The target, a PemK family protein from Halococcus: MTYQRGDVIWAVDPYRSGSNSRPWVLISNDSLPYADSEYIAMILTTKSHPGNRRLTASDWEYGGSPRTSYISPWTVGTIKHDQTRTVQGRLGVGVVEEVVGELESYIEAEESA

The starting nanobody: QVQLVESGGGLVQAGGSLRLSCAASRSIDSIVIMGWYRQAPGKQRELVADIFDNGVANYADSVKGRFTIARDNAKNTAYLQMNSLKPEDTAVYYCNAYDEDEDDGELWGQGTQVTVSS

Here is the predicted structure of the unmutated complex.
Amino acid sequence: MTYQRGDVIWAVDPYRSGSNSRPWVLISNDSLPYADSEYIAMILTTKSHPGNRRLTASDWEYGGSPRTSYISPWTVGTIKHDQTRTVQGRLGVGVVEEVVGELESYIEAEESA
Amino acid sequence: QVQLVESGGGLVQAGGSLRLSCAASRSIDSIVIMGWYRQAPGKQRELVADIFDNGVANYADSVKGRFTIARDNAKNTAYLQMNSLKPEDTAVYYCNAYDEDEDDGELWGQGTQVTVSS
Repeated sequence: MTYQRGDVIWAVDPYRSGSNSRPWVLISNDSLPYADSEYIAMILTTKSHPGNRRLTASDWEYGGSPRTSYISPWTVGTIKHDQTRTVQGRLGVGVVEEVVGELESYIEAEESA
Repeated sequence: QVQLVESGGGLVQAGGSLRLSCAASRSIDSIVIMGWYRQAPGKQRELVADIFDNGVANYADSVKGRFTIARDNAKNTAYLQMNSLKPEDTAVYYCNAYDEDEDDGELWGQGTQVTVSS
């Protein structure tokens, strides 16, 4: 059983010391070489930083968060399915495409114009 | 510091019922997830059920239709109603909660034994 793009899942945060779980939005598609066991994901955070995308209730297909949450488009990691805990909900296609586009803007070559 | 107080375990015959309770020691609006994991001898700890503060609940396939998780936010308490118990449900059940504040993170109870006799 695997999760799909847009799912907000809880898994260990590899960027923090310790073993705390936190929410991640899945952004990868089925072309990922290990798509049956791994995901590419962005962190959700309660901290407002320039470039973070604020989530509203309308961004969720189902689920949500009672606290104001943001997606950090540059805080990306690979999440193994065995390290996932549970599902908080799913974000709509629109916001997922938006944050993927933001990530692309940080990594594409600037001279492509 | 939030602590989890567990109750409700014990010995029951197959087909019977138990209700587990897990109460947080104080009111916390930031507790996003409450739920239970279980660990049988020689097995890895597995999610049994959890429930988010938004009402979303998740169940392991092995317990769907038999177990129901509920959350009473006024009492800061989660309940796991376990019906139609089977010998394979025998395990130590650990209450688990997650505080979204970065200071507290994941919380675990000490566990309670559930034993289902055939």

The nanobody sits on a patch of strands and loops. The target's W10 meets all three CDRs, its T86, V87 and Q88 lie against CDR2, and its R67 and R85 pair with acidic residues in CDR3. Numbering runs sequentially along each chain rather than following an antibody scheme.

All structures and binding changes here are computed, and none has been checked by experiment. Each candidate mutates the template, meaning the best nanobody so far, and is compared with it.

## Three polar contacts

What does N58->F + Y98->L + D101->N do? The binder's N58 hydrogen-bonds to the target's T86 and V87, Y98 touches its W10 and S21, and D101 forms a salt bridge with its R67. The candidate is predicted to bind worse, and its placement is uncertain. Losing several polar contacts together may be the cause.

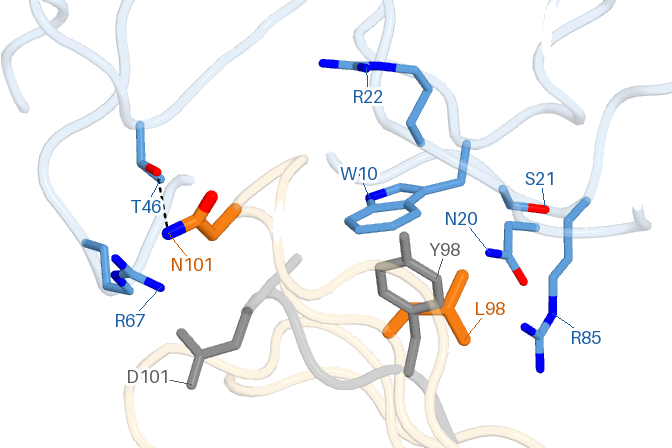
Y98->L and D101->N near the target's W10, S21 and R67, with old side chains gray, new ones orange and target residues blue. Here and below, any dashes link polar atoms that lie close in one sampled model; the discussion ignores those that don't recur across predictions.

## Arginine in CDR1

Can I33->R replace an isoleucine that rests on the target's W10? Predicted binding is far worse, with no reliable pose. A long, charged side chain probably fits this spot less well than a compact, nonpolar one.

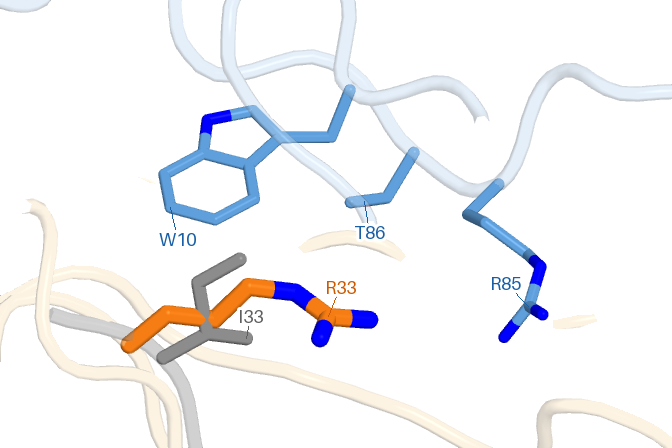
I33->R near the target's W10, R85 and T86.

## Arginine with two companions

What about S30->G + I33->R + E100->W? Besides I33's contact with the target's W10, S30 grazes its R67 and E100 lies against that arginine. This candidate is expected to bind worse and cannot be placed with confidence. I33->R, already costly alone, may be part of the reason.

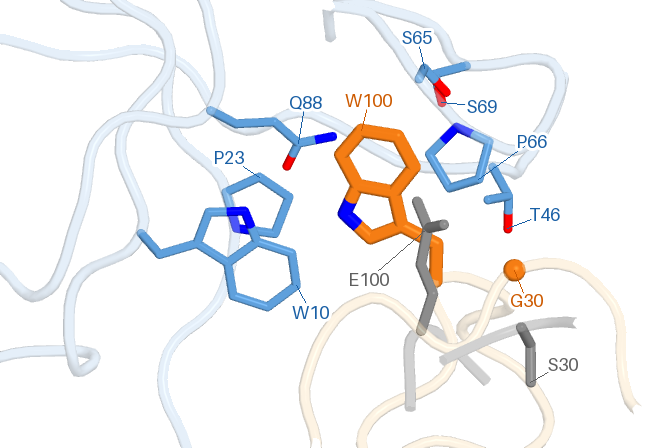
E100->W and S30->G near the target's W10, P66 and S69.

## The hydroxyl of Y98

Does Y98->F matter, given that the tyrosine touches the target's W10 and hydrogen-bonds to its S21 backbone? Predicted binding is about the same, so the template stays. F98 loses the hydrogen bond but still touches both residues, suggesting that the ring matters more than the hydroxyl.

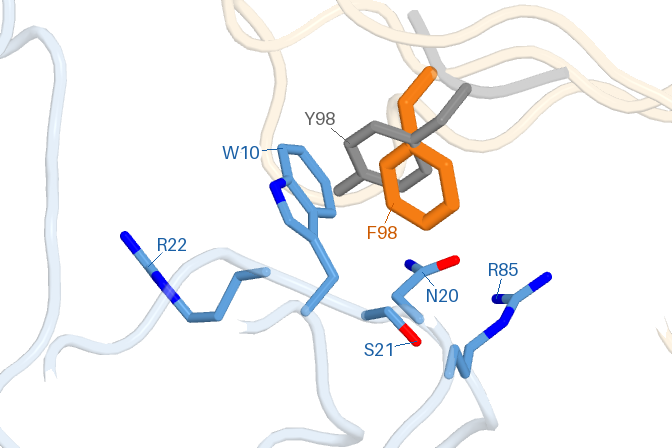
Y98->F beside the target's W10 and S21.

## An acid in CDR2

What happens with N54->D, where the asparagine touches the target's G63 and hydrogen-bonds to its G64 backbone? The candidate is predicted to bind far better and becomes the template.

D54 itself makes no lasting contact, but the nanobody shifts. Its I33 leaves the target's W10 and its D50 leaves T86. Meanwhile, D29 gains a salt bridge to the target's R67, S30 settles against that arginine, and V32 reaches P66. Releasing the old contact may allow this better fit.

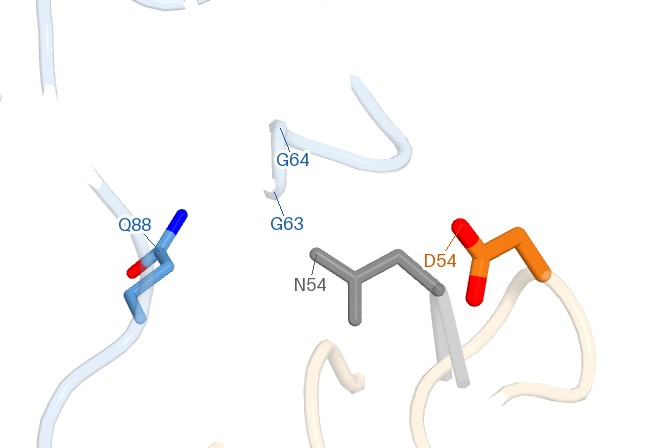
N54->D near the target's G63, G64 and Q88.

## Isoleucine beside a proline

Does D53->I suit a position that lies against the target's P66? The prediction is far worse binding, without a dependable pose. Isoleucine seems a natural partner for proline, so that contact doesn't explain the result.

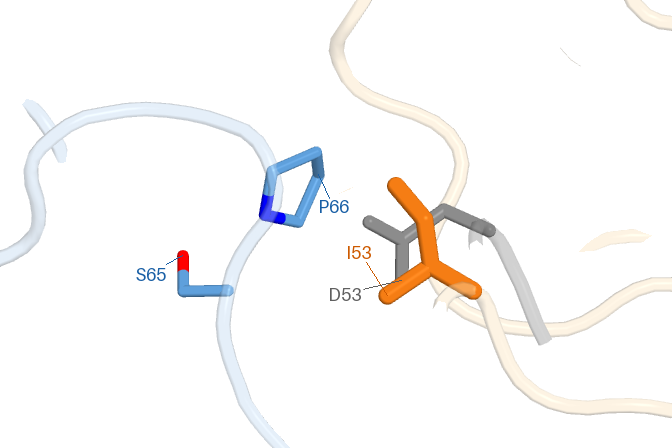
D53->I beside the target's S65 and P66.

## Tryptophan in CDR3

Is there room for E100->W? In this template, E100 touches the target's W10, T46 and P66, and hydrogen-bonds to its S65, S69 and R67 backbone. The candidate is predicted to bind far worse, and its position is unresolved. A bulky indole probably cannot reproduce the glutamate's hydrogen bonds.

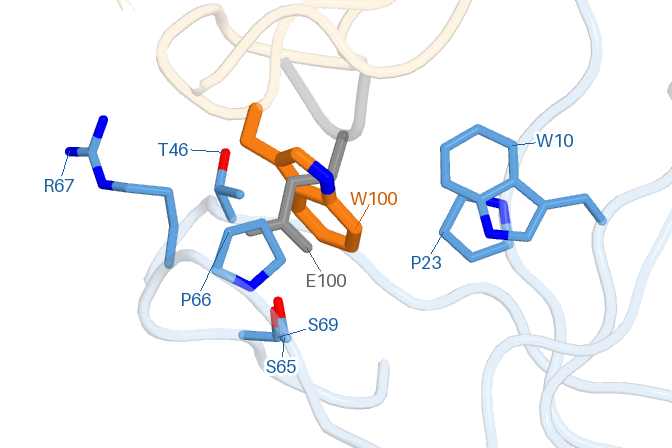
E100->W among the target's W10, T46, S65, R67 and S69.

## Two rings and a shorter acid

How does D29->F + I31->F + E100->D fare? D29 pairs with the target's R67, I31 brushes its P66, and E100 holds the network just described. Modelled binding is far worse, and no clear pose emerges. The lost charge at 29 or the shorter reach at 100 could each contribute.

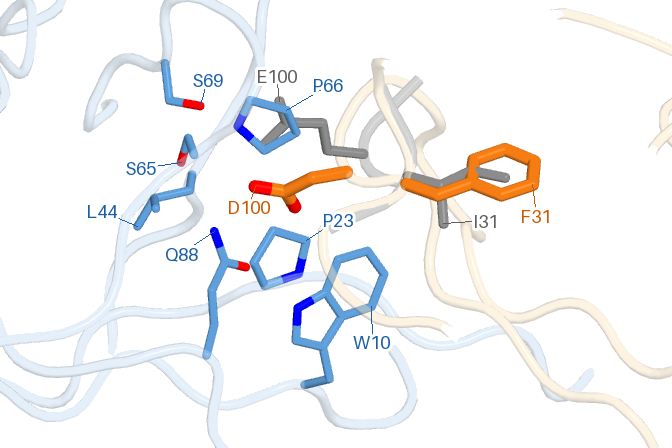
E100->D and I31->F, laid onto the template's pose, near the target's S65, P66 and S69.

## Tryptophan beside a proline

What does D53->W do to the aspartate's contact with the target's P66? The candidate is predicted to bind worse. W53 spreads across the target's G64, S65 and P66, and the nanobody moves. Its I33 regains the target's W10 and its Y37 reaches R85, but the D29 salt bridge and the contacts of V32 with Q88 and Y98 with R85 disappear. Those losses apparently outweigh the gains.

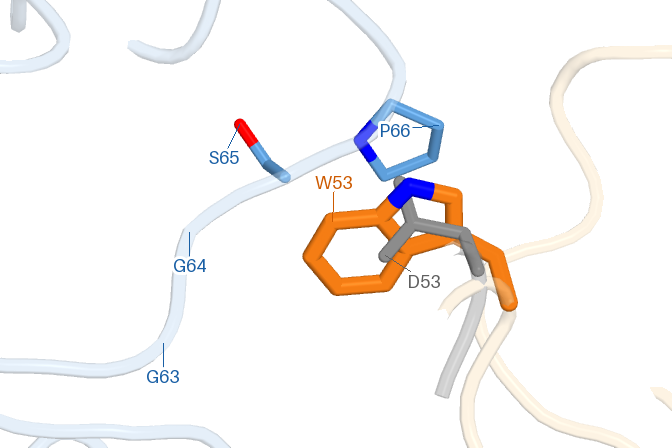
D53->W along the target's G64, S65 and P66.

## The charge at 101

Can D101->S stand in for an aspartate that forms a salt bridge with the target's R67? Binding is predicted to be far worse, with the pose left in doubt. Neutral serine cannot make that bridge, which is the likely cost.

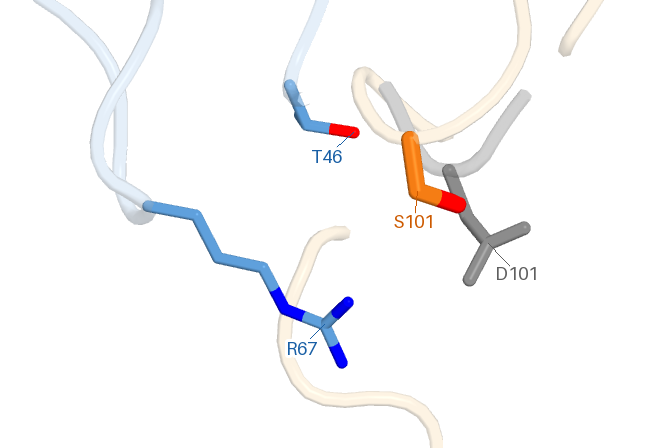
D101->S, laid onto the template's pose, near the target's T46 and R67.

## Changes in CDR1 and CDR3

What follows from S30->E + Y98->S + G105->A? S30 rests on the target's R67, Y98 now lies against its W10, R85 and T86, and G105 skims its W10, N20 and S21. The model predicts far worse binding and offers no trustworthy pose. Removing the ring at 98 may leave a gap, though its effect isn't isolated.

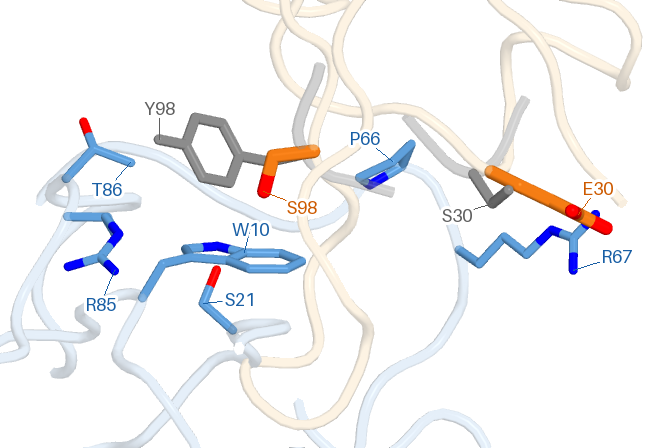
Y98->S and S30->E, laid onto the template's pose, near the target's W10, R67 and R85.

## One change in each CDR

And S30->F + D53->R + Y98->S? These binder positions touch the target's R67, its P66, and its W10, R85 and T86, respectively. This combination is expected to bind far worse, with no settled placement. It removes the ring at 98 again and adds positive charge near an already basic surface, and either could hurt.

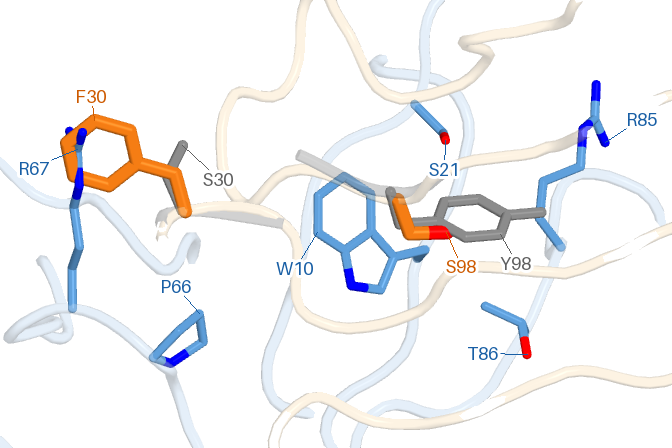
Y98->S and S30->F, laid onto the template's pose, near the target's W10, R67 and R85.

## Amides for acids

What does S30->W + E100->Q + E106->Q do? S30 and E100 both contact the target's loop around R67, while E106 hydrogen-bonds to its N20 and S21 and forms a salt bridge with its R85. Predicted binding is far worse, and the pose is uncertain. Glutamine keeps glutamate's length without its charge, which may matter here, though the tryptophan could also be responsible.

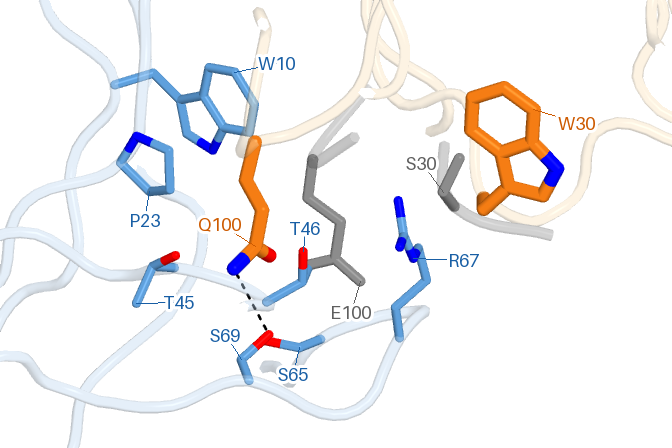
E100->Q and S30->W near the target's T46, S65, R67 and S69.

## Glutamine at 30

How does S30->Q fare alone, replacing the serine against the target's R67? It is predicted to bind far worse and yields no convincing pose. Space beside the arginine may be tight, which would also fit the results with E, F and W here.

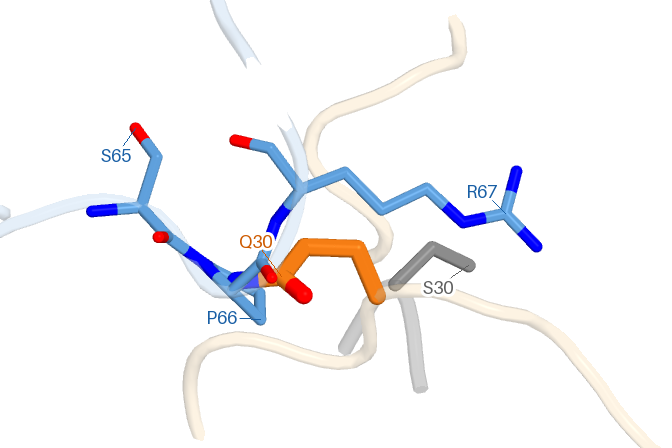
S30->Q, laid onto the template's pose, beside the target's P66 and R67.

## Two conservative swaps

What about Y98->F + D104->N? Y98 touches the target's W10, R85 and T86, and D104 makes a backbone hydrogen bond with its N20. The pair is predicted to bind better and becomes the template.

F98 keeps the same neighbors, while N104 only brushes N20. Elsewhere, the binder's E100 comes to rest on the target's R67, and E102 turns a simple contact with K47 into a salt bridge. A small rearrangement of CDR3 may explain the gain. Y98->F was neutral on the earlier template, but neither mutation is isolated on this one.

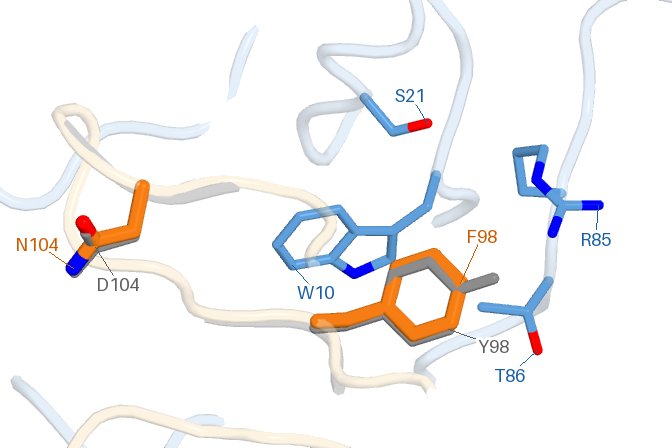
Y98->F and D104->N near the target's W10, S21, R85 and T86.

## A hydroxyl and an acid

Does the interface accommodate F52->Y + G105->D? F52 lies against the target's Q88, and G105 lightly touches its W10 and S21. Far worse binding is predicted, with no firm placement. Giving the glycine a side chain might distort CDR3, or the new hydroxyl might crowd the interface.

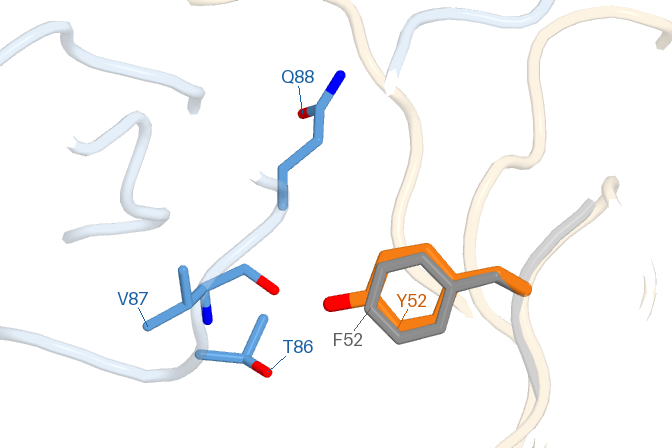
F52->Y, laid onto the template's pose, near the target's T86, V87 and Q88.

## Position 33 in the shifted pose

What does I33->R do now that the isoleucine only grazes the target's T86 and V87? The candidate is expected to bind worse. R33 reaches T86, but the binder's F52 trades the target's Q88 for V87, and E102 loses its salt bridge with K47. The arginine seems to disturb more than it adds.

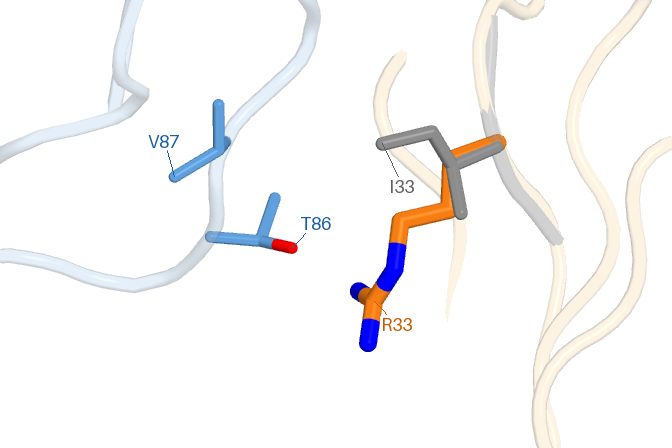
I33->R beside the target's T86 and V87.

## CDR2 and the CDR3 loop

How does D53->I + N58->R + D103->S fare? D53 touches the target's P66, while N58 and D103 have no persistent contact in this template. The candidate is predicted to bind better and is carried forward.

I53 stays against P66, and S103 remains without a steady partner. R58 hydrogen-bonds to the target's T86 and V87 backbone, recovering contacts that N58 made at the start. Arginine's reach is a plausible explanation, but no mutation can be credited alone. D53->I by itself was predicted to be far worse on an earlier template, so context appears to matter.

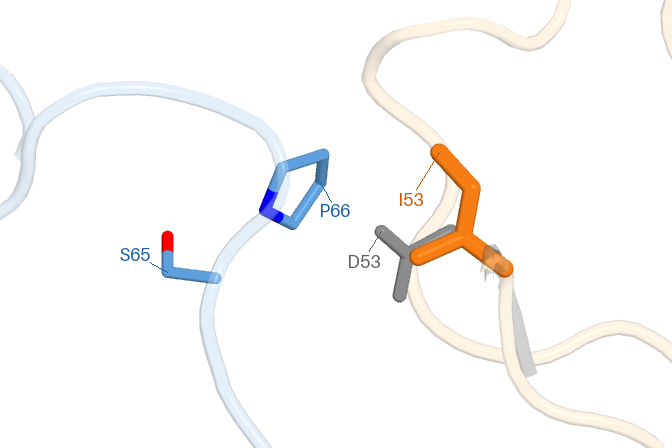
D53->I beside the target's S65 and P66.

## What this target wants

The best design carries D53->I + N54->D + N58->R + Y98->F + D103->S + D104->N. It has a confidently modelled interface and is predicted to bind far better than the start.

Its sequence is: QVQLVESGGGLVQAGGSLRLSCAASRSIDSIVIMGWYRQAPGKQRELVADIFIDGVARYADSVKGRFTIARDNAKNTAYLQMNSLKPEDTAVYYCNAFDEDESNGELWGQGTQVTVSS

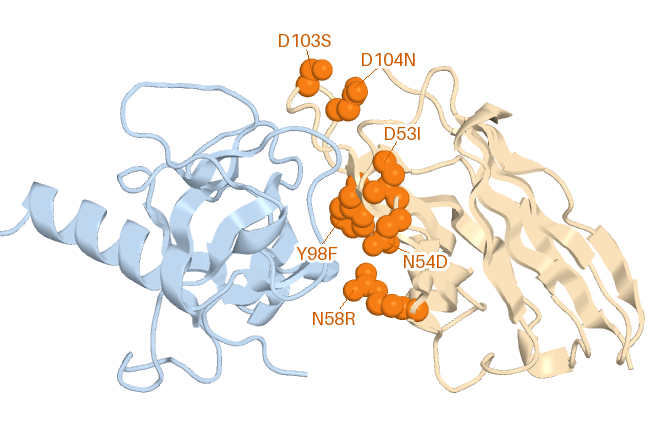
The final complex, with the target pale blue, the binder pale orange and the changed side chains as orange spheres.

The predictions favor acidic side chains facing the target's basic ones: the binder's D29 with R67, E102 with R22 and K47, and E106 with R85. They also favor glutamate at 100, nestled against the target's T46, P66 and R67. D101 looks worth keeping, although its salt bridge is not among the final contacts.

Around those charges, the favored binder has an aromatic ring at 98 against the target's W10, R85 and T86, a small serine at 30, and V32 and F52 covering the target's P66 and Q88 between them. In CDR2, aspartate is preferred to asparagine at 54, and arginine at 58 can reach the target's T86 and V87. Isoleucine at 53 is supported only alongside the mutations that came with it.

The predictions argue against arginine at 33, larger side chains at 30, tryptophan at 53 or 100, and neutralizing the acids that pair with the target's arginines.